The target is an HTH marR-type domain-containing protein from an unclassified member of the Spirochaetota; MarR-family proteins are typically transcription regulators that bind DNA.

Target sequence: MNTEDDKDETRLIAERLFEAFRAVGPFKRRPGLGHAARPGEFQLIHRLAHESPETGLRVGDLAAWLAVKPPTVSQFVDALESRGLVERFADPDDRRAIRVRLSKSGREIADSFHARAIEETEALVSHLGIADGEKLAELLTKAAEFLSAHHGDRCCGHPGDQPTEVCPHANLHNDNEGER

The binder is a minibinder of 66 residues that presents two helices to the target.

Starting binder sequence: SPRAKRALKAILRAIHRFLFRAPLKALREWLERKGISGDDAREMIENLKEYWRSHYEAMMAEVDAL

Backbone model:
Amino acid sequence: MNTEDDKDETRLIAERLFEAFRAVGPFKRRPGLGHAARPGEFQLIHRLAHESPETGLRVGDLAAWLAVKPPTVSQFVDALESRGLVERFADPDDRRAIRVRLSKSGREIADSFHARAIEETEALVSHLGIADGEKLAELLTKAAEFLSAHHGDRCCGHPGDQPTEVCPHANLHNDNEGER
Amino acid sequence: SPRAKRALKAILRAIHRFLFRAPLKALREWLERKGISGDDAREMIENLKEYWRSHYEAMMAEVDAL
Repeated sequence: MNTEDDKDETRLIAERLFEAFRAVGPFKRRPGLGHAARPGEFQLIHRLAHESPETGLRVGDLAAWLAVKPPTVSQFVDALESRGLVERFADPDDRRAIRVRLSKSGREIADSFHARAIEETEALVSHLGIADGEKLAELLTKAAEFLSAHHGDRCCGHPGDQPTEVCPHANLHNDNEGER
Repeated sequence: SPRAKRALKAILRAIHRFLFRAPLKALREWLERKGISGDDAREMIENLKEYWRSHYEAMMAEVDAL
């Protein structure tokens, strides 16, 4: 096995590992942090890049996905539009509706986020070694599958034993995590 | 189990912190290519940091709900 074969294998493992990590990470998140931070700007970029790059998404669909009210989505879109990352246009099927899509610059940054994520994950896999990198990807995939199976029963905003309580963003402080 | 949750959170925290390099590098390169500097660049980097932090908080909350 030569260096070129090892690099190809490391990249394939990195792609699997990054996908597994994303699958464990943000599930159906409630970005109720919009007023304290500007959540959703980069999440919106990723969503628009993935889910309908040509046709965009309606503002109402973005609001539902972010679990926020439409004026909050308009604020995010205003910020992104002022930076040249998105563009608004009339829905071709309903001219009363507004759709949002990535501009050329918005697509460039979304593509760059993905490319850099793979590069950094390759560095991690190179450090761990191929065997351990594969095992980590497998374990995270299993964890993501478990969390996804529990999503409809227990996650905030889904039917289950938690009626209307929003799943609290955990009291996540560096200090609090260190207390374990 | 509580121990299993604690271990999973520690692993996810480490990976999440490490992977912040990717969007940060991508944003800095985009800013340079567009000639954006000063307060505008700092604001976008701060928005990215808050976005990344909110992802961390949501991920930890999902694990805690198990």

Every structure and every outcome described here is computed by a model; none is measured.

The site on the target combines greasy and charged surfaces. Its helices offer Phe18, Phe21, Val24, Phe42, Ile109 and Phe113, with Arg83, Arg116, Glu108 and Glu120 among them. A loop running from Gly25 to Arg38 adds Pro26, Phe27 and several basic residues. In the starting model, binder helix 1 lays Leu12, Ile15 and Leu19 against target Phe21, while binder Leu27 meets target Phe42 and binder Trp30 meets target Leu85 and Ile109. Binder helix 2 brings Met44 and Glu43 to target Arg83, Leu48 and Tyr51 to target Phe42, and Met59 and Glu62 to the loop.

The first round combines three replacements: p.Leu48Ile, p.Glu62Asp and p.Leu66Lys. For binding to the target, the set is predicted to be harmful, and the starting design remains the current lead. Before the change, binder Leu48 rests on target Phe42, Glu62 touches target Phe27, and Leu66, near the binder's C-terminus, sits among target Phe146, Leu147 and His150. The model gives no reliable placement for the new side chains. Lysine may suit the greasy surroundings of position 66 poorly, but the three effects cannot be separated.

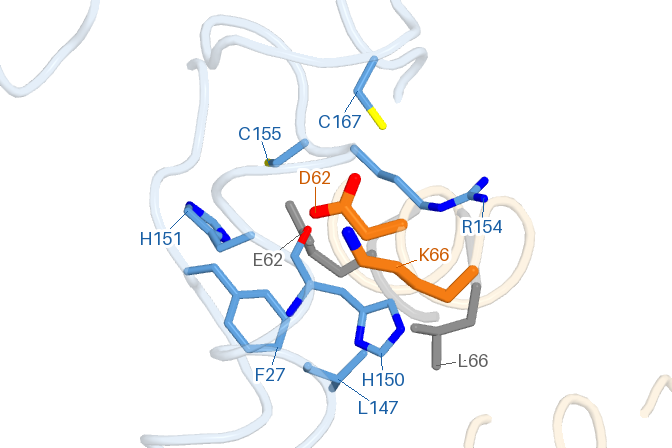
Close-up of p.Glu62Asp and p.Leu66Lys, laid onto the earlier design's pose, near target Phe27, Leu147 and His150; the old side chains are gray, the new ones orange and the target's residues blue. Throughout, dashed lines are the polar contacts of just the one model drawn; the text goes by what most predictions agree on, which may be fewer bonds.

The next round makes one replacement in helix 1, p.Pro23Glu. It yields a binder that, compared with the current lead, is predicted to grip the target much more firmly, and it becomes the new lead. Binder Pro23 only touches target Phe113. Glu23 keeps that contact and adds a hydrogen bond to target His46, a polar partner that proline's side chain cannot engage. That bond probably contributes to the gain, although the whole binder also shifts, bringing Ile15 to target Leu140 and Phe18 to target Phe21 and Thr121.

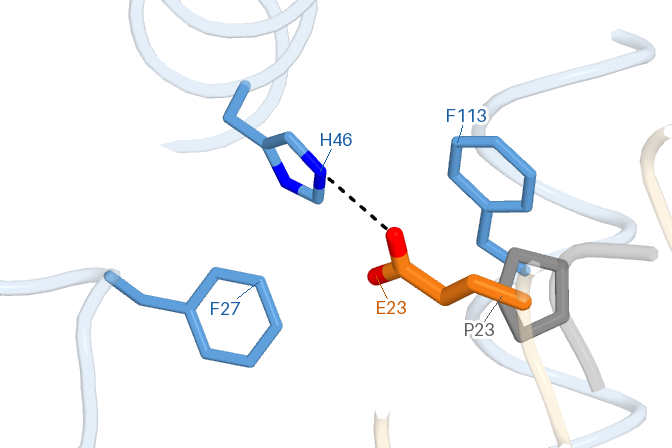
Close-up of p.Pro23Glu with target Phe27, His46 and Phe113.

Three replacements follow on that lead: p.Glu23Leu, p.Glu57Thr and p.Glu62Phe. If the binder is edited this way, it is predicted to bind the target far less strongly, so none is kept. Leu23 still touches target Phe113 but loses the hydrogen bond to His46. At position 62, a salt bridge with target Arg29 gives way to aromatic contact with target Val24, Pro26, Arg30 and Leu147. Residue 57 has no steady contact in either version. The loss of two polar or charged pairings is a plausible cause, though the shares of the individual replacements remain unknown.

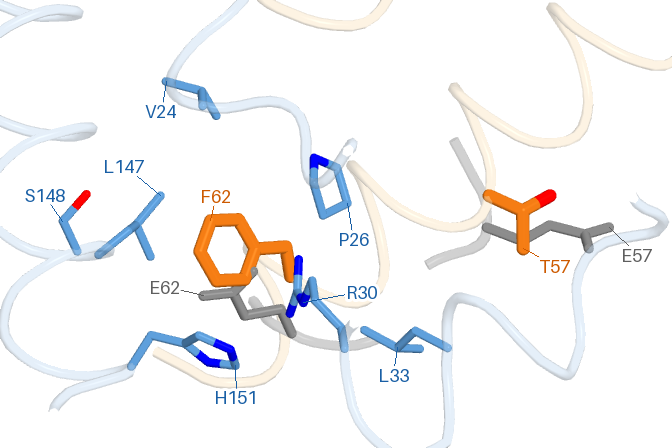
Close-up of p.Glu62Phe and p.Glu57Thr with target Val24, Pro26, Arg30 and Leu147.

Another round joins p.Glu23Leu to p.Ala58Thr and p.Leu66Asn. For binding to the target, this combination is predicted to be harmful, and the current lead stands. Leu23 again gives up the hydrogen bond to target His46. Thr58 gains contact with target Pro26 and Arg30, where Ala58 merely grazes His35. Asn66 keeps His150 but exchanges target Phe146 for Leu147. The lost polar contact at position 23 may outweigh the new one at 58, but the set does not isolate either.

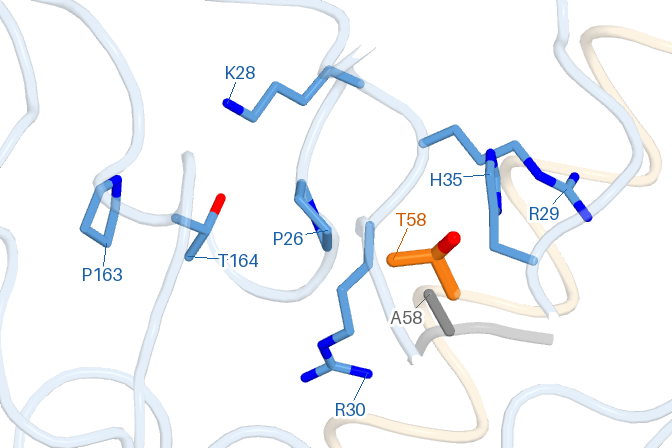
Close-up of p.Ala58Thr with target Pro26, Arg30 and His35.

A single replacement in the middle of helix 2 comes next, p.Leu48Asn. It yields a binder predicted to grip the target more firmly than the current lead, and it is carried forward. Leu48 lies against target Phe42 and Phe113; Asn48 retains only Phe42. Elsewhere, binder Ala22 gains target Glu120 and Ala26 loses Ser112. These contacts do not explain the improvement, since the new residue appears to touch less of the target than the old one.

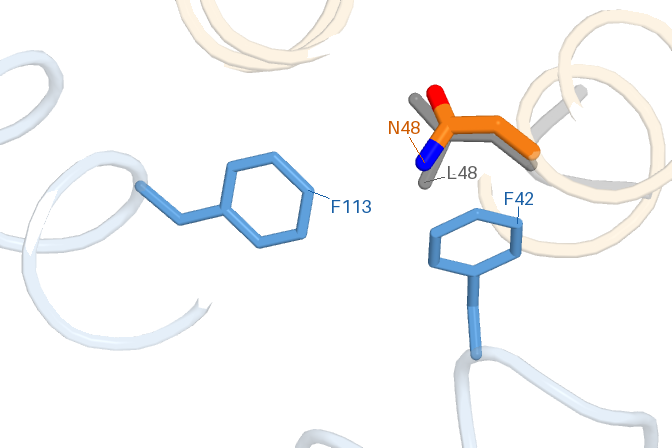
Close-up of p.Leu48Asn with target Phe42 and Phe113.

The following round alters helix 1 at three places: p.His16Trp, p.Phe18Trp and p.Glu23Val. If the binder carries all three, it is predicted to bind the target far less strongly, and the lead is unchanged. In that lead, His16 touches target Phe21, Phe18 lies among target Glu120, Thr121 and Leu124, and Glu23 bonds to His46. The altered binder has no dependable modelled placement, so its new contacts cannot be read. Valine's side chain cannot form the hydrogen bond to His46, which may be part of the problem.

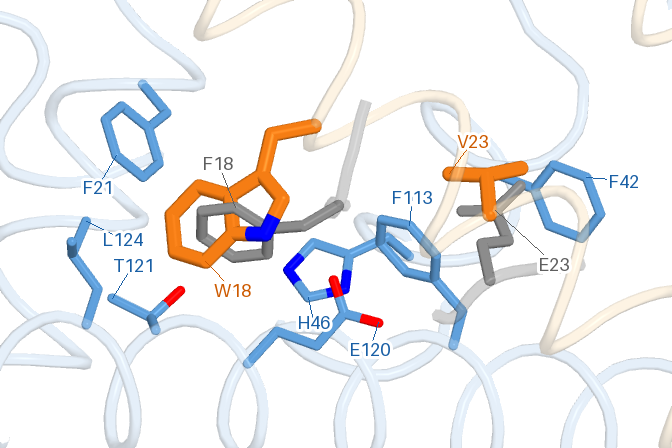
Close-up of p.Phe18Trp and p.Glu23Val with target Phe21, His46, Phe113 and Leu124.

Now one residue near the start of helix 1 changes, p.Leu12Arg. For binding to the target, it is predicted to be inconsequential, and the current lead keeps its leucine. Leu12 rests on target Phe21 and Val24. Arg12 gives up that packing, but its side chain hydrogen-bonds to the backbone of Val24 and lies along Leu147. The new polar contact may roughly repay the lost greasy one.

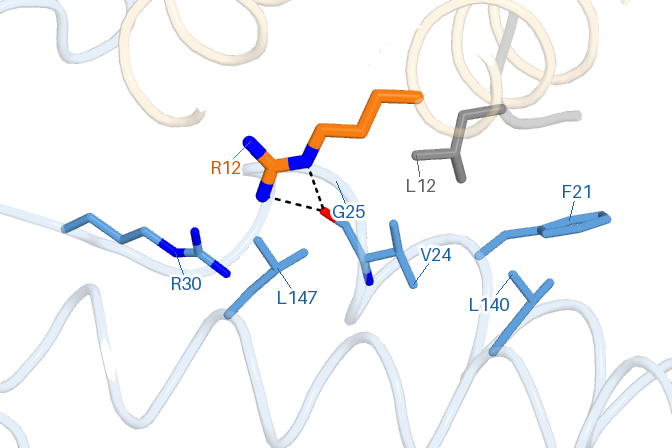
Close-up of p.Leu12Arg with target Phe21, Val24 and Leu147.

Helix 2 then receives p.Asn47Ala, p.His55Arg and p.Ala58Gln together. The set yields a binder predicted to grip the target more firmly than the current lead, and all three replacements are carried forward. Ala47 loses a hydrogen bond to target Glu41 but still touches Phe42. Arg55 stays against Pro26 and Phe27, and its side chain now hydrogen-bonds to the backbone of Pro26, Phe27 and Arg29. Gln58 touches Pro26 and Pro31 and reaches the backbone of Arg30 with its side chain. The new hydrogen bonds to the loop plausibly outweigh the one lost at position 47, but no single replacement can claim the gain.

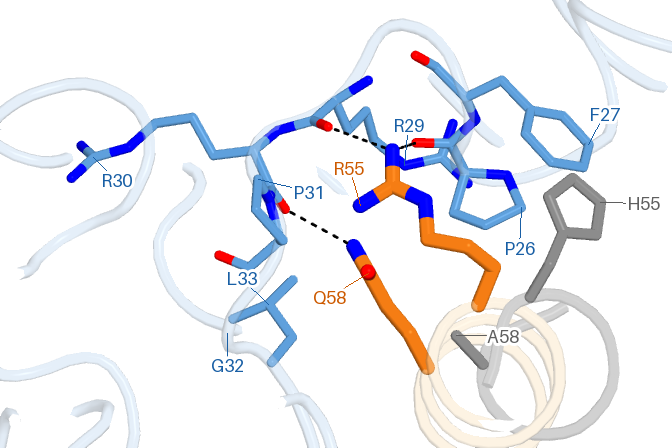
Close-up of p.His55Arg and p.Ala58Gln with target Pro26, Phe27, Arg29, Arg30 and Pro31.

The improved binder is next given p.Leu8Ile, p.Glu23Met and p.Glu62Tyr. With these replacements it is predicted to bind the target far less strongly, and the lead stays as it is. Leu8 only brushes target Leu147, and Ile8 makes no steady contact. Met23 gains target Arg116 and Ala117 beside Phe113 but lacks the bond to His46. Tyr62 spreads over Gly25, Pro26, Arg30, Leu147 and His151, losing the salt bridge with Arg29. Again, added contact may not repay lost polar pairings, though the causes are mixed.

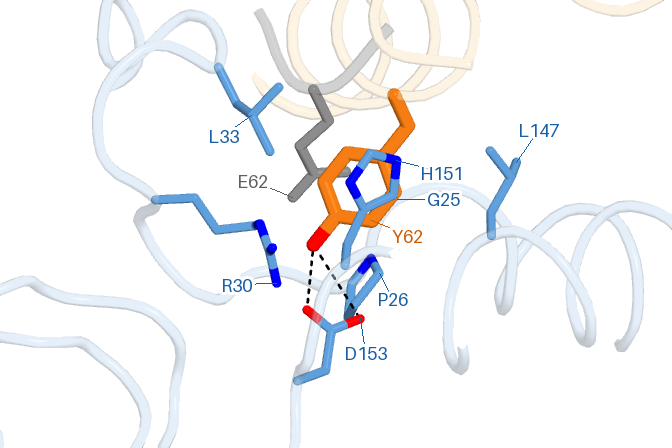
Close-up of p.Glu62Tyr with target Gly25, Pro26, Arg30, Leu147 and His151.

A lone replacement in helix 1, p.Lys25Val, is tried next. For binding to the target, it is predicted to make almost no difference, and Lys25 is retained. Lys25 lies against target Arg116 despite their like charges; Val25 touches the same residue without a charge. Relief from repulsion may be balanced by the smaller reach of valine.

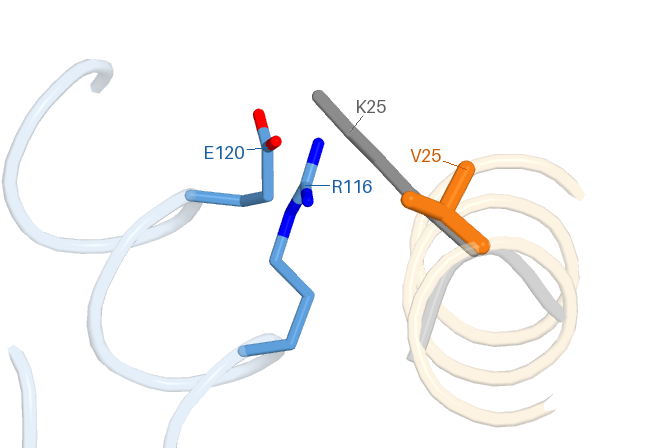
Close-up of p.Lys25Val with target Arg116 and Glu120.

Attention moves to the center of helix 1 with p.Leu27Ala. This yields a binder predicted to grip the target far less firmly than the current lead, so Leu27 stays. The leucine fits among target Phe42, Ile109 and Phe113; the alanine no longer reaches Ile109. Around it, binder Glu23 loses Phe113 and Glu43 loses its salt bridge with target Arg83. The small side chain probably leaves greasy surface poorly covered.

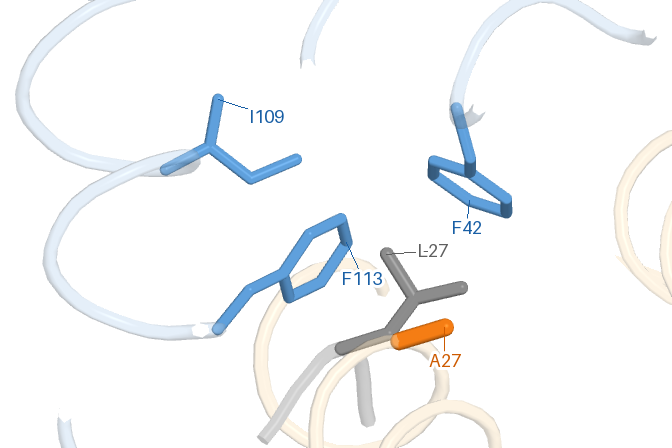
Close-up of p.Leu27Ala with target Phe42, Ile109 and Phe113.

Three helix 2 positions then change at once: p.Asn48Leu, p.Glu57Asp and p.Glu62Asp. If the binder is edited in this way, it is predicted to bind the target less strongly, and the set is dropped. Leu48 recovers contact with target Phe113, but Asp57 loses Ala36, and Asp62 keeps only His151, without Arg29 or Leu33. Aspartate has the same charge as glutamate but is shorter, which may explain the lost salt bridge; the overall decline still belongs to the set.

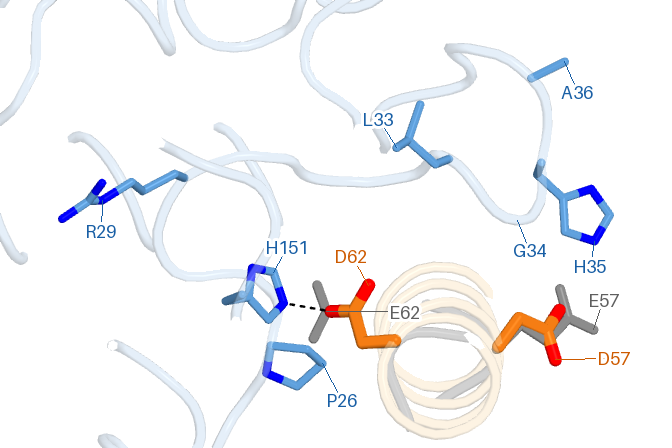
Close-up of p.Glu62Asp and p.Glu57Asp with target Arg29, Leu33, Ala36 and His151.

Helix 1 next takes p.Glu23Asp, p.Lys25Glu and p.Arg33Thr. For binding to the target, the trio is predicted to be strongly harmful, and the current lead is kept. Asp23 still touches target Phe113 but not His46. Glu25 leaves Arg116 and comes near Glu120, a like charge, while Thr33 loses the hydrogen bond that Arg33 makes to Ser112. Lost polar contacts and new repulsion are reasonable suspects, but they are not separated here.

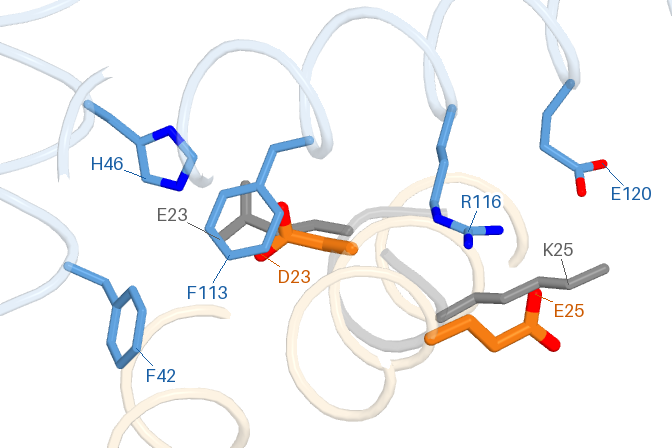
Close-up of p.Glu23Asp and p.Lys25Glu with target His46, Phe113, Arg116 and Glu120.

Position 27 returns with a larger residue, p.Leu27Trp. It yields a binder predicted to grip the target far less firmly than the current lead, and leucine remains. Trp27 touches target Phe42, Ile45, Leu85 and Ile109 but loses Phe113, while binder Leu19 loses Phe21 and Phe27. Tryptophan is probably too bulky for this place without disturbing its neighbors.

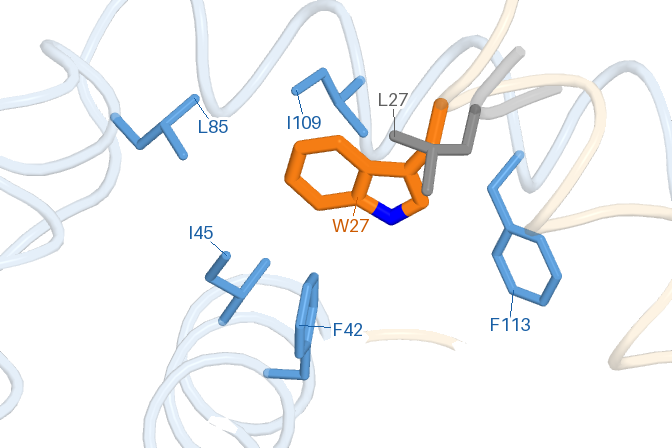
Close-up of p.Leu27Trp with target Phe42, Ile45, Leu85, Ile109 and Phe113.

The replacement p.Glu62Tyr is now tested alone. If the binder carries it, the model predicts weaker binding to the target, and Glu62 is kept. Tyr62 gains target Val24 and Leu147, holds Leu33 and His151, and makes a hydrogen bond to His151 through its own backbone. It cannot replace the salt bridge with Arg29, and losing that charge pairing may cost more than the aromatic contact returns.

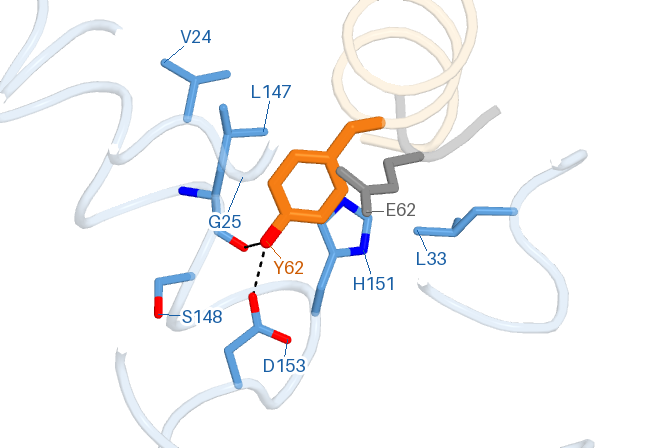
Close-up of p.Glu62Tyr with target Val24, Leu33, Leu147 and His151.

Near the start of helix 2, the round's only replacement is p.Met44Gln. For binding to the target, it is predicted to be strongly harmful, and Met44 stays. Methionine rests on target Arg83, whereas glutamine only skims Arg83 and Glu41. Nearby, binder Ala47 and Asn48 lose Phe42, and Tyr51 loses His46. The polar side chain seems a poor substitute for methionine's greasy packing.

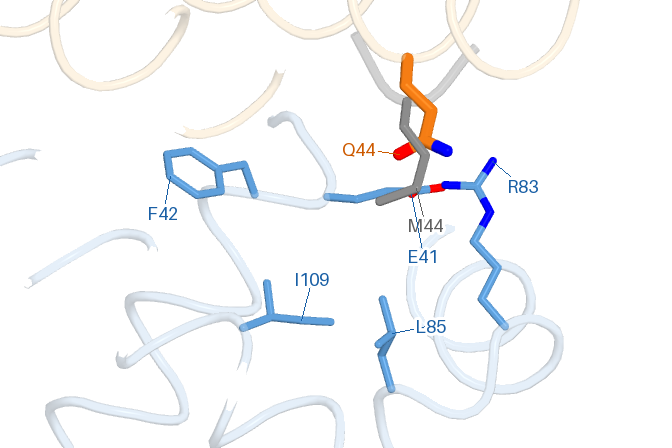
Close-up of p.Met44Gln with target Glu41, Phe42 and Arg83.

The best design overall is therefore the one carrying p.Pro23Glu, p.Asn47Ala, p.Leu48Asn, p.His55Arg and p.Ala58Gln, and it is predicted to bind far better than the start.

Final binder sequence: SPRAKRALKAILRAIHRFLFRAELKALREWLERKGISGDDAREMIEANKEYWRSRYEQMMAEVDAL

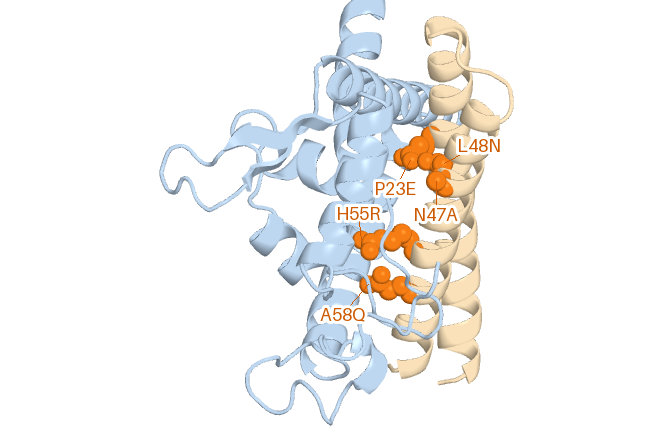
The whole final complex, with the target pale blue, the binder pale orange and the side chains that differ from the start shown as orange spheres.

For this target, the predictions favor a binder that covers the greasy helices and also answers the polar groups around them. Position 27 carries much of the center and favors leucine: alanine appears too small and tryptophan too large. Position 44 favors methionine against target Arg83 over polar glutamine. Position 23 favors glutamate, which reaches His46 while touching Phe113; it surpasses proline directly, while leucine, valine, methionine and aspartate appear only in weaker combinations. Position 62 favors glutamate, paired with Arg29. Tyrosine is weaker there on its own, and phenylalanine and aspartate occur only within losing sets.

Along the loop, long polar side chains at 55 and 58 look promising because they can bond to its backbone, though they were introduced together with alanine at 47. Asparagine at 48 is favored over leucine for reasons the contacts do not reveal. Positions 12 and 25 tolerate the single changes tried, but glutamate at 25, near target Glu120, carries a risk of repulsion. What to avoid, on these predictions, is trading a well-placed charge or hydrogen bond for mere extra contact, or changing the size of a side chain that already fits.